# Side-chain swaps in a nanobody against a response regulator receiver domain

The target was a response regulator receiver domain-containing protein from Sphingobacteriaceae.

Target sequence: MIKKILICDDDEGILDITGLLLESYGYQVTLEPDSSLLIPRIRSEKPDLLIIDIWMPILMGDEIVRILKKDEETAGIPVIMFSASRESKRIASEVGADDYIAKPFNIEDLTNKIRALE

Starting nanobody, numbered sequentially along the chain: EVQLVESGGGLVQPGGSLRLSCAASGFTFSRSNMSWVRQAPGKGLEWIGRIGIQGFPLYNPSLESLVTISRDNSKNTLYLQMNSLRAEDTATYYCARMGHSVLEKYDYEGYDVWGQGTTVTVSS

The predicted pose of the binder on its target:
């Protein structure tokens, strides 16, 4: 059962809108615009699902997912990757993410993907 | 002051291997995301791949089986290992620093430091 969702994207507009929409579906959402803070936050928050943008300044999403999937404490957390890139499906598969969603996205599409990972 | 210098290019036979180096100076290399880009004669830029600050590379799918990108932060050096080289790999190879505004691999305007390039010629 997915209840706690942590979203990381350096675009604060996308974070705010996505967070409000997911909260309207009953999820508890934590927003993180700074990728360098994400791993410590994952460990303290212990979310049921991660939604992570691929291309971010400093620490990129693909590097974060590789780190998380190699660590036994976090490897089991499902990951959906965000990307505007046409290559998001391939990148998500390569790093071991559970699914991907292209920007811009439909909220129903996102919630369906979340339910599929429950 | 801020500088990237590629080296290791030269003439290589088809099927051969070559390792290029990129020496960085004037900035904190360990905090920089770095890319390799090449330009064949008469063609546009082609992204080879990039390596993040944690040392994980991401490659152009068409080149992934031929190349390995690595970095040694203690030497401020970026590397490109190329194997099974073909005539179509003849190009000038550049290393570049990705600026904070780079949102995807094709955003070369966001690459804020470039080296002079090193030329690789694959010919029998």
């Amino acid at each position: 059962m997915i209840k706690k969702i942590l979203i990381c994207d350096d675009d604060e507009g996308i974070l705010d809108i996505t967070g409000l929409l997911l909260e309207s579906y009953g999820y508890q959402v934590t927003l993180e615009p700074d990728s360098s803070l994400l791993i410590p936050r994952i460990r303290s928050e212990k979310p049921d699902l991660l939604i992570i943008d691929i291309w971010m300044p400093i620490l990129m999403g693909d590097e974060i997912v590789r780190i998380l999937k190699k660590d036994e404490e976090t490897a089991g957390i499902p990951v959906i990757m965000f990307s505007a890139s046409r290559e998001s499906k391939r990148i998500a598969s390569e790093v071991g993410a559970d699914d991907y969603i292209a920007k811009p996205f439909n909220i129903e599409d996102l919630t369906n993907k979340i339910r599929a990972l429950e | 002051e801020v500088q990237l210098v590629e080296s290791g290019g030269g003439l290589v036979q088809p099927g051969g291997s070559l390792r290029l180096s990129c020496a960085a100076s004037g900035f904190t290399f360990s905090r920089s995301n770095m890319s390799w880009v090449r330009q064949a004669p008469g063609k546009g830029l082609e992204w080879i791949g990039r390596i993040g600050i944690q040392g994980f590379p991401l490659y152009n799918p068409s080149l992934e089986s031929l190349v390995t990108i690595s970095r040694d932060n203690s030497k401020n050096t970026l590397y490109l290992q190329m194997n099974s080289l073909r005539a179509e790999d003849t190009a000038t190879y550049y290393c570049a620093r990705m600026g904070h505004s780079v949102l995807e691999k094709y955003d070369y305007e966001g690459y804020d430091v470039w080296g002079q390039g090193t030329t690789v010629t694959v010919s029998s």

All structures and outcomes described here were computed from models of the binding interface, and none was measured.

## Trial 1: isoleucine 53 to tyrosine

In the nanobody's CDR2 loop, Ile53 rested against the target's Ile58 and Leu59 and made a backbone hydrogen bond to its Glu63. Swapping it for tyrosine gave a predicted loss, and the starting design remained the baseline. The variant could not be placed reliably on the target, perhaps because the ring was too bulky for this nonpolar patch.

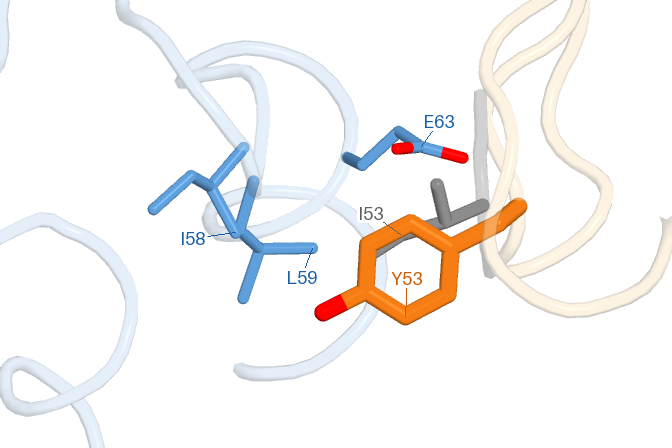
Isoleucine 53 to tyrosine, with the old side chain in gray, the new one in orange and the target's Ile58, Leu59 and Glu63 in blue. Dashes in these pictures mark polar contacts in a single prediction; the text counts only contacts that most of the models share.

## Trial 2: arginine 50 to tyrosine

Arg50, also in CDR2, lay against the target's Met60 and formed a salt bridge with its Asp62. Tyrosine here was computed to be unfavorable. No dependable binding geometry emerged, but a neutral side chain cannot form that salt bridge, which was a likely cost.

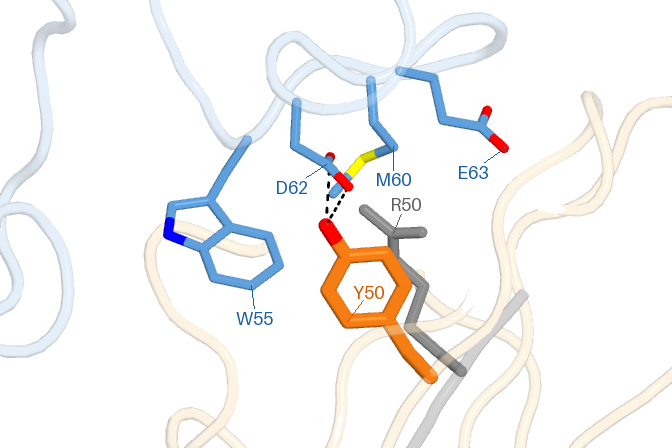
Arginine 50 to tyrosine, beside the target's Trp55, Met60, Asp62 and Glu63.

## Trial 3: leucine 103 to lysine

Leu103 in the nanobody's CDR3 only grazed the target's Trp55. The swap to lysine produced a large predicted gain and became the baseline. Lys103 formed a salt bridge with the target's Asp10, while the nanobody's Val102 and Lys105 gained packing against the target's Trp55 and Glu87, respectively. A long, positive side chain probably suited this acidic spot, where leucine had little to offer.

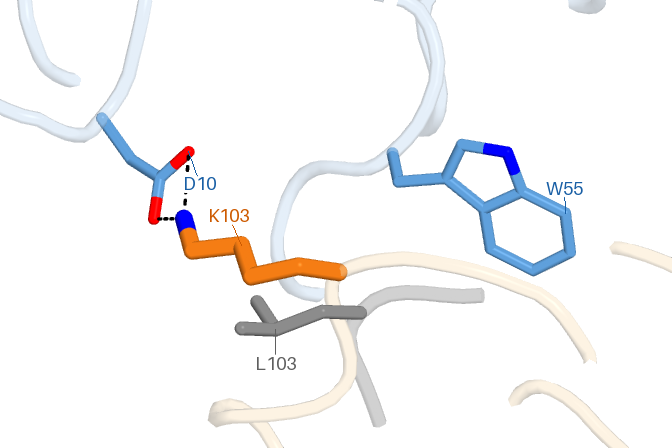
Leucine 103 to lysine, with the target's Asp10 and Trp55.

## Trial 4: glycine 52 to histidine

Gly52 in CDR2 made only marginal contact with the target's Glu63. With histidine in its place, the nanobody was predicted to bind far more weakly than the baseline. The modelled complex was uncertain. The backbone of nanobody residues 53 to 56 had hydrogen-bonded to that same glutamate, and an added ring may have crowded the arrangement.

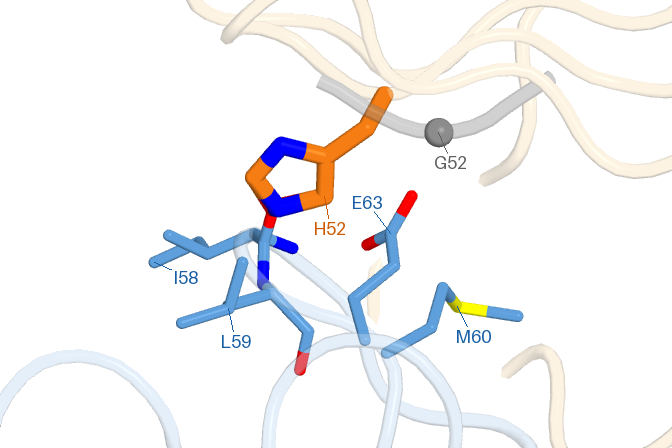
Glycine 52 to histidine, near the target's Ile58, Leu59, Met60 and Glu63.

## Trial 5: asparagine 33 to isoleucine

In CDR1, Asn33 hydrogen-bonded to the backbone of the target's Ile58 and leaned on its Met60. A large predicted loss followed the swap to isoleucine. No trustworthy contacts could be read from the model. Isoleucine is similar in size but has no polar group on its side chain, so the missing hydrogen bond was a plausible cause.

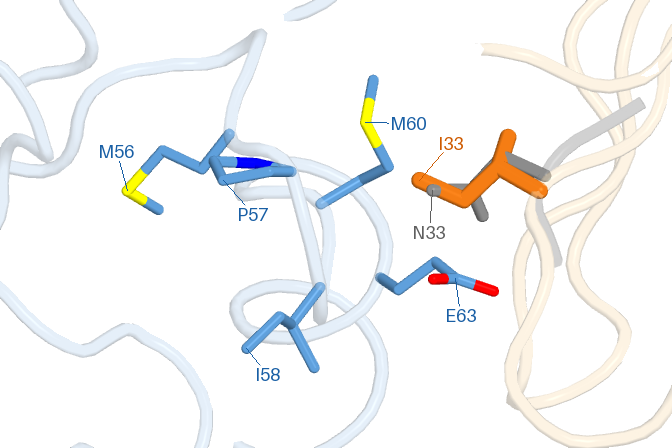
Asparagine 33 to isoleucine, with the target's Met56, Pro57, Ile58 and Met60.

## Trial 6: asparagine 33 to phenylalanine

The same nanobody asparagine, partner to the target's Ile58 backbone and Met60, was next exchanged for phenylalanine. This was computed to be strongly unfavorable, and the binding orientation was left in doubt. Aromatic rings often pair well with methionine, but any such benefit apparently could not replace a compact, hydrogen-bonding amide.

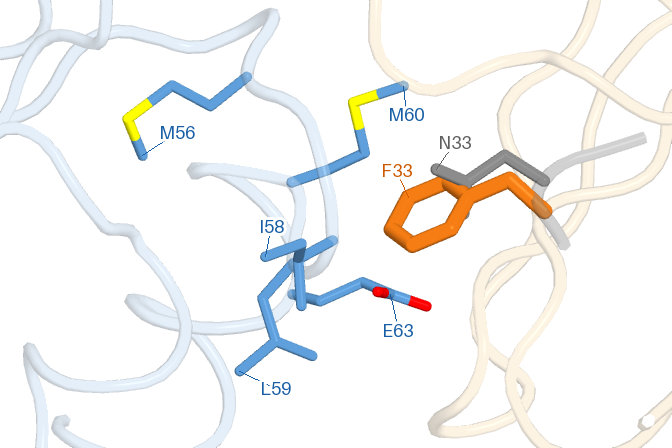
Asparagine 33 to phenylalanine, among the target's Met56, Ile58, Leu59 and Met60.

## Trial 7: isoleucine 53 to aspartate

Aspartate replaced the nanobody's Ile53, which covered the target's Ile58 and Leu59 and bonded through the backbone to its Glu63. The variant was predicted to bind much more weakly. It had no well-defined position on the target. The swap probably both removed nonpolar packing and brought a negative charge close to the glutamate.

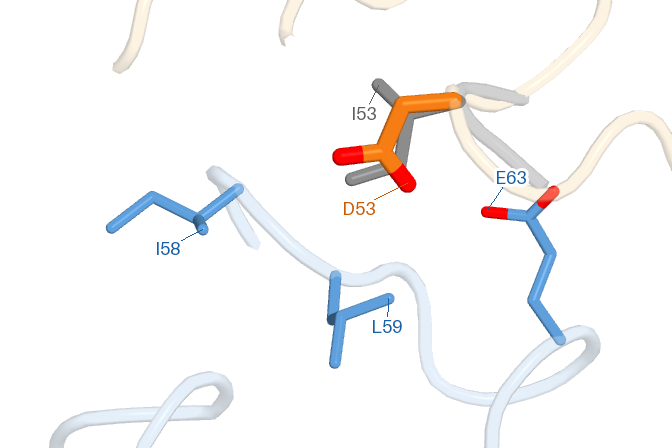
Isoleucine 53 to aspartate, beside the target's Ile58, Leu59 and Glu63.

## Trial 8: glycine 52 to serine

The nanobody's Gly52, just brushing the target's Glu63, was changed to serine. The result was a large predicted loss, with no reliable model of the complex. Since serine is small, the position seemed either to lack room for a side chain or to need a backbone shape that glycine adopts most easily.

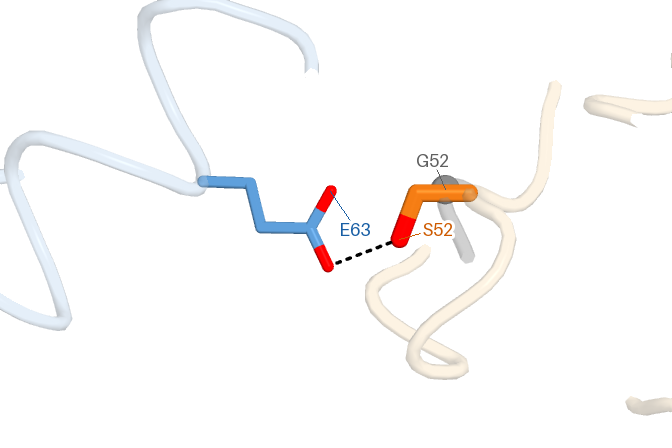
Glycine 52 to serine, with the target's Glu63.

## Trial 9: isoleucine 53 to leucine

This swap replaced the nanobody's Ile53, seated on the target's Ile58 and Leu59, with its isomer. Leucine was computed to be unfavorable. It kept the backbone hydrogen bond to the target's Glu63 and the contact with its Ile58, but no longer reached its Leu59. The position thus appeared to depend on where the side chain branched as well as on its nonpolar character.

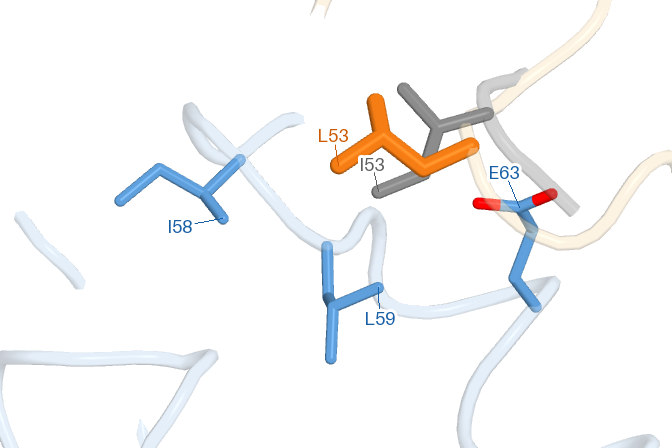
Isoleucine 53 to leucine, alongside the target's Ile58, Leu59 and Glu63.

## Trial 10: lysine 103 to methionine

The baseline's Lys103, paired with the target's Asp10, was swapped for methionine. Binding was predicted to weaken. Met103 made no salt bridge and only skimmed the target's Trp55, as leucine had. Because methionine is also long and flexible, the comparison pointed to charge as the main source of lysine's advantage.

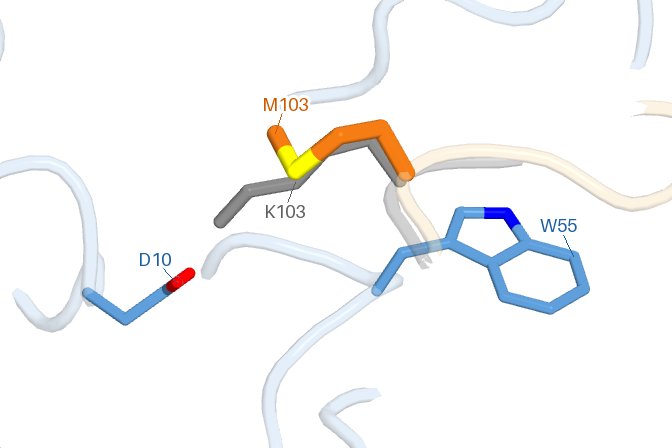
Lysine 103 to methionine, near the target's Asp10 and Trp55.

## Trial 11: glycine 52 to tyrosine

Tyrosine was introduced at the nanobody's Gly52, which lay at the edge of contact with the target's Glu63. The swap was computed to be highly unfavorable and yielded no credible placement. Together with histidine and serine, it suggested that this part of CDR2 needed glycine, however little that residue touched directly.

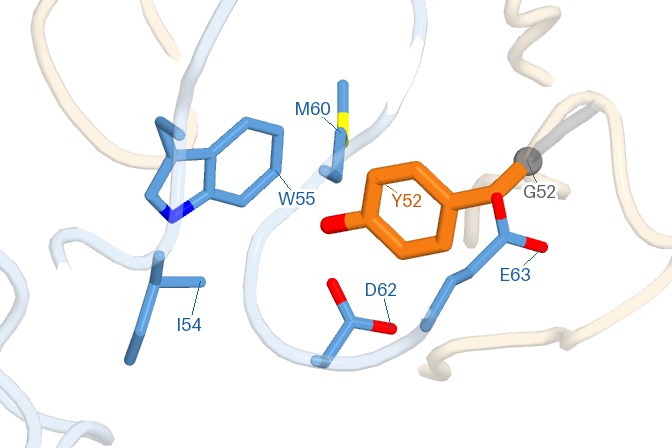
Glycine 52 to tyrosine, overlaid on the baseline's pose, with the target's Ile54, Trp55, Met60, Asp62 and Glu63.

## Trial 12: asparagine 33 to glutamine

Glutamine lengthened by one methylene the nanobody side chain that bonded to the target's Ile58 backbone and touched its Met60. The predicted loss was large, and the new contacts could not be assigned with confidence. As the amide was retained, the position probably demanded asparagine's exact reach in addition to its chemistry.

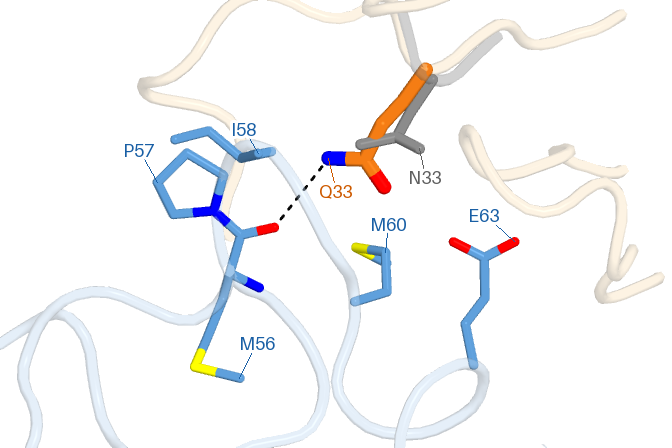
Asparagine 33 to glutamine, with the target's Met56, Pro57, Ile58 and Met60.

## Trial 13: glutamine 54 to asparagine

Gln54 in CDR2 lay across the target's Leu59, Glu63 and Ile67, with a backbone hydrogen bond to the glutamate. Shortened to asparagine, it gave a predicted loss. The hydrogen bond survived but the packing did not, suggesting that glutamine's extra length let it lie along the target's helix and adjoining loop.

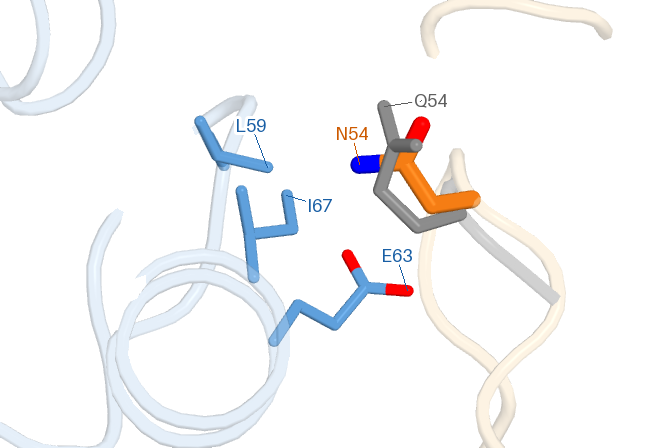
Glutamine 54 to asparagine, beside the target's Leu59, Glu63 and Ile67.

## Trial 14: arginine 50 to asparagine

In the baseline, the nanobody's Arg50 touched the target's Trp55 and Met60 and paired with its Asp62. The asparagine variant was predicted to bind more weakly. Asn50 retained only the tryptophan contact. Elsewhere, the nanobody's Leu58 gained contact with that tryptophan, its Val102 lost it, and its Met98 parted from the target's Met60. As with tyrosine, the loss of a long, positive side chain was the likely reason.

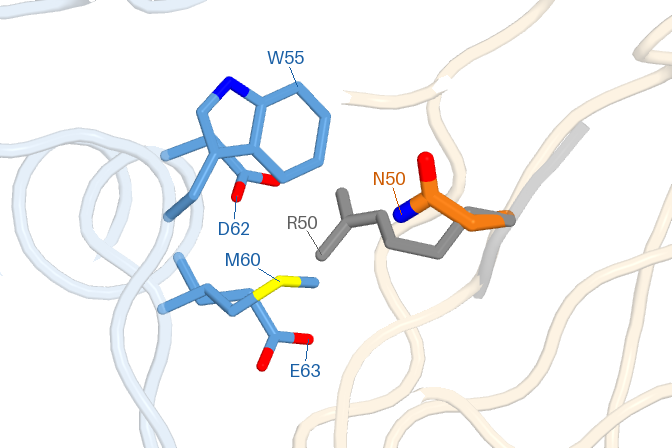
Arginine 50 to asparagine, among the target's Trp55, Met60, Asp62 and Glu63.

## Trial 15: lysine 105 to proline

Lys105 in CDR3 lay against the target's Trp55 and Glu87 and formed a salt bridge with the latter. Proline was computed to be favorable and joined Lys103 in the baseline. Pro105 kept the tryptophan contact but gave up the glutamate entirely. The nanobody's Leu58 also met the tryptophan, while its Val102 drew away. These contacts did not explain the gain, though proline may have stiffened the loop in a suitable shape.

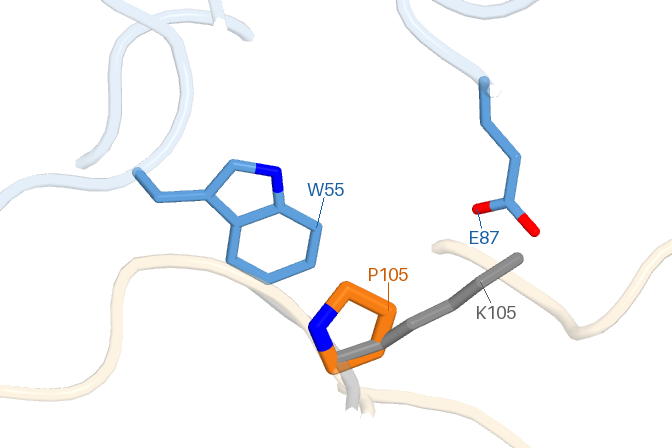
Lysine 105 to proline, with the target's Trp55 and Glu87.

## Trial 16: phenylalanine 56 to tyrosine

Phe56 in CDR2 sat against the target's Glu63 and Arg66 and made a backbone hydrogen bond to the glutamate. Tyrosine left predicted binding essentially unchanged, so the baseline kept phenylalanine. Tyr56 preserved those contacts and added a hydrogen bond to the target's Lys70. That bond may simply have replaced similar ones with water.

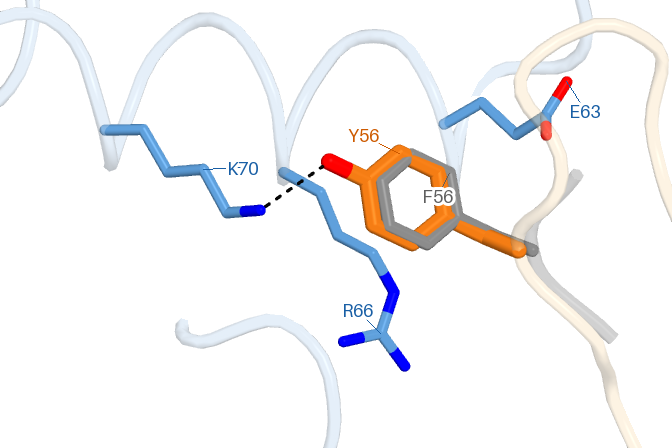
Phenylalanine 56 to tyrosine, near the target's Glu63, Arg66 and Lys70.

## Trial 17: glutamate 104 to aspartate

Glu104 in CDR3 had only a glancing contact with the target's Trp55. The swap to aspartate brought a predicted gain and was kept. Asp104 settled against the target's Ser85, and the nanobody's Tyr106 gained contact with the target's Glu87, although framework residue Glu64 lost its salt bridge to the target's Arg90. With the charge unchanged, the shorter side chain probably let the loop fit more snugly.

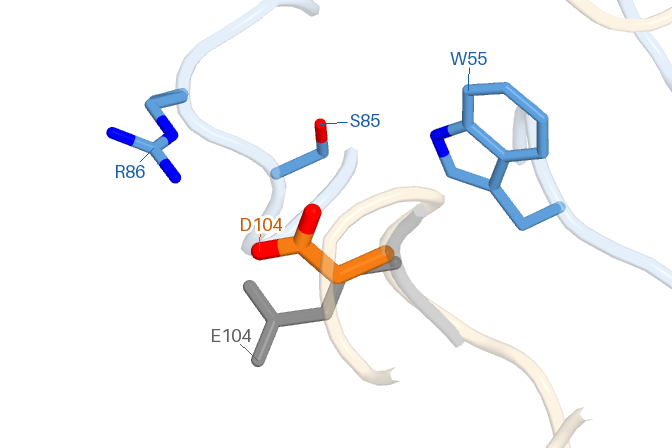
Glutamate 104 to aspartate, beside the target's Trp55, Ser85 and Arg86.

## The final design and what the target favored

The best design carried leucine 103 to lysine, glutamate 104 to aspartate and lysine 105 to proline. Its interface was modelled with confidence, and it was predicted to bind far more tightly than the starting nanobody.

Final sequence: EVQLVESGGGLVQPGGSLRLSCAASGFTFSRSNMSWVRQAPGKGLEWIGRIGIQGFPLYNPSLESLVTISRDNSKNTLYLQMNSLRAEDTATYYCARMGHSVKDPYDYEGYDVWGQGTTVTVSS

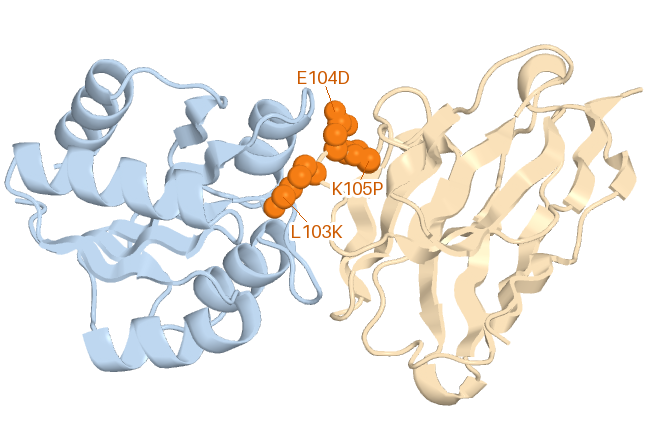
The final complex, with the target in pale blue, the nanobody in pale orange and the side chains that differ from the start as orange spheres.

Against the target's stretch from Trp55 to Ile67, the predictions favored a precise fit from CDR1 and CDR2. The nanobody did best with asparagine's short amide at 33 for the target's Ile58 backbone, arginine at 50 for its Asp62, and glycine at 52 beside the run of backbone that held its Glu63. Isoleucine at 53 and glutamine at 54 supplied packing, and either phenylalanine or tyrosine served at 56.

In CDR3, the predictions favored a positive charge at 103, where the final lysine paired with the target's Asp10 and Asp53 and hydrogen-bonded to its Trp55 backbone. They also favored the short aspartate at 104 and proline at 105, against the target's Ser85 and Trp55, respectively. The nanobody's Leu58, Met98, His100 and Tyr106 added packing but were never varied.

The swaps to avoid, by these predictions, were those that added a side chain at nanobody position 52, removed the charge at 50 or 103, or put an acid or a bulky ring at 53. At 33, 53 and 54, even the closest chemical relative was computed to be unfavorable.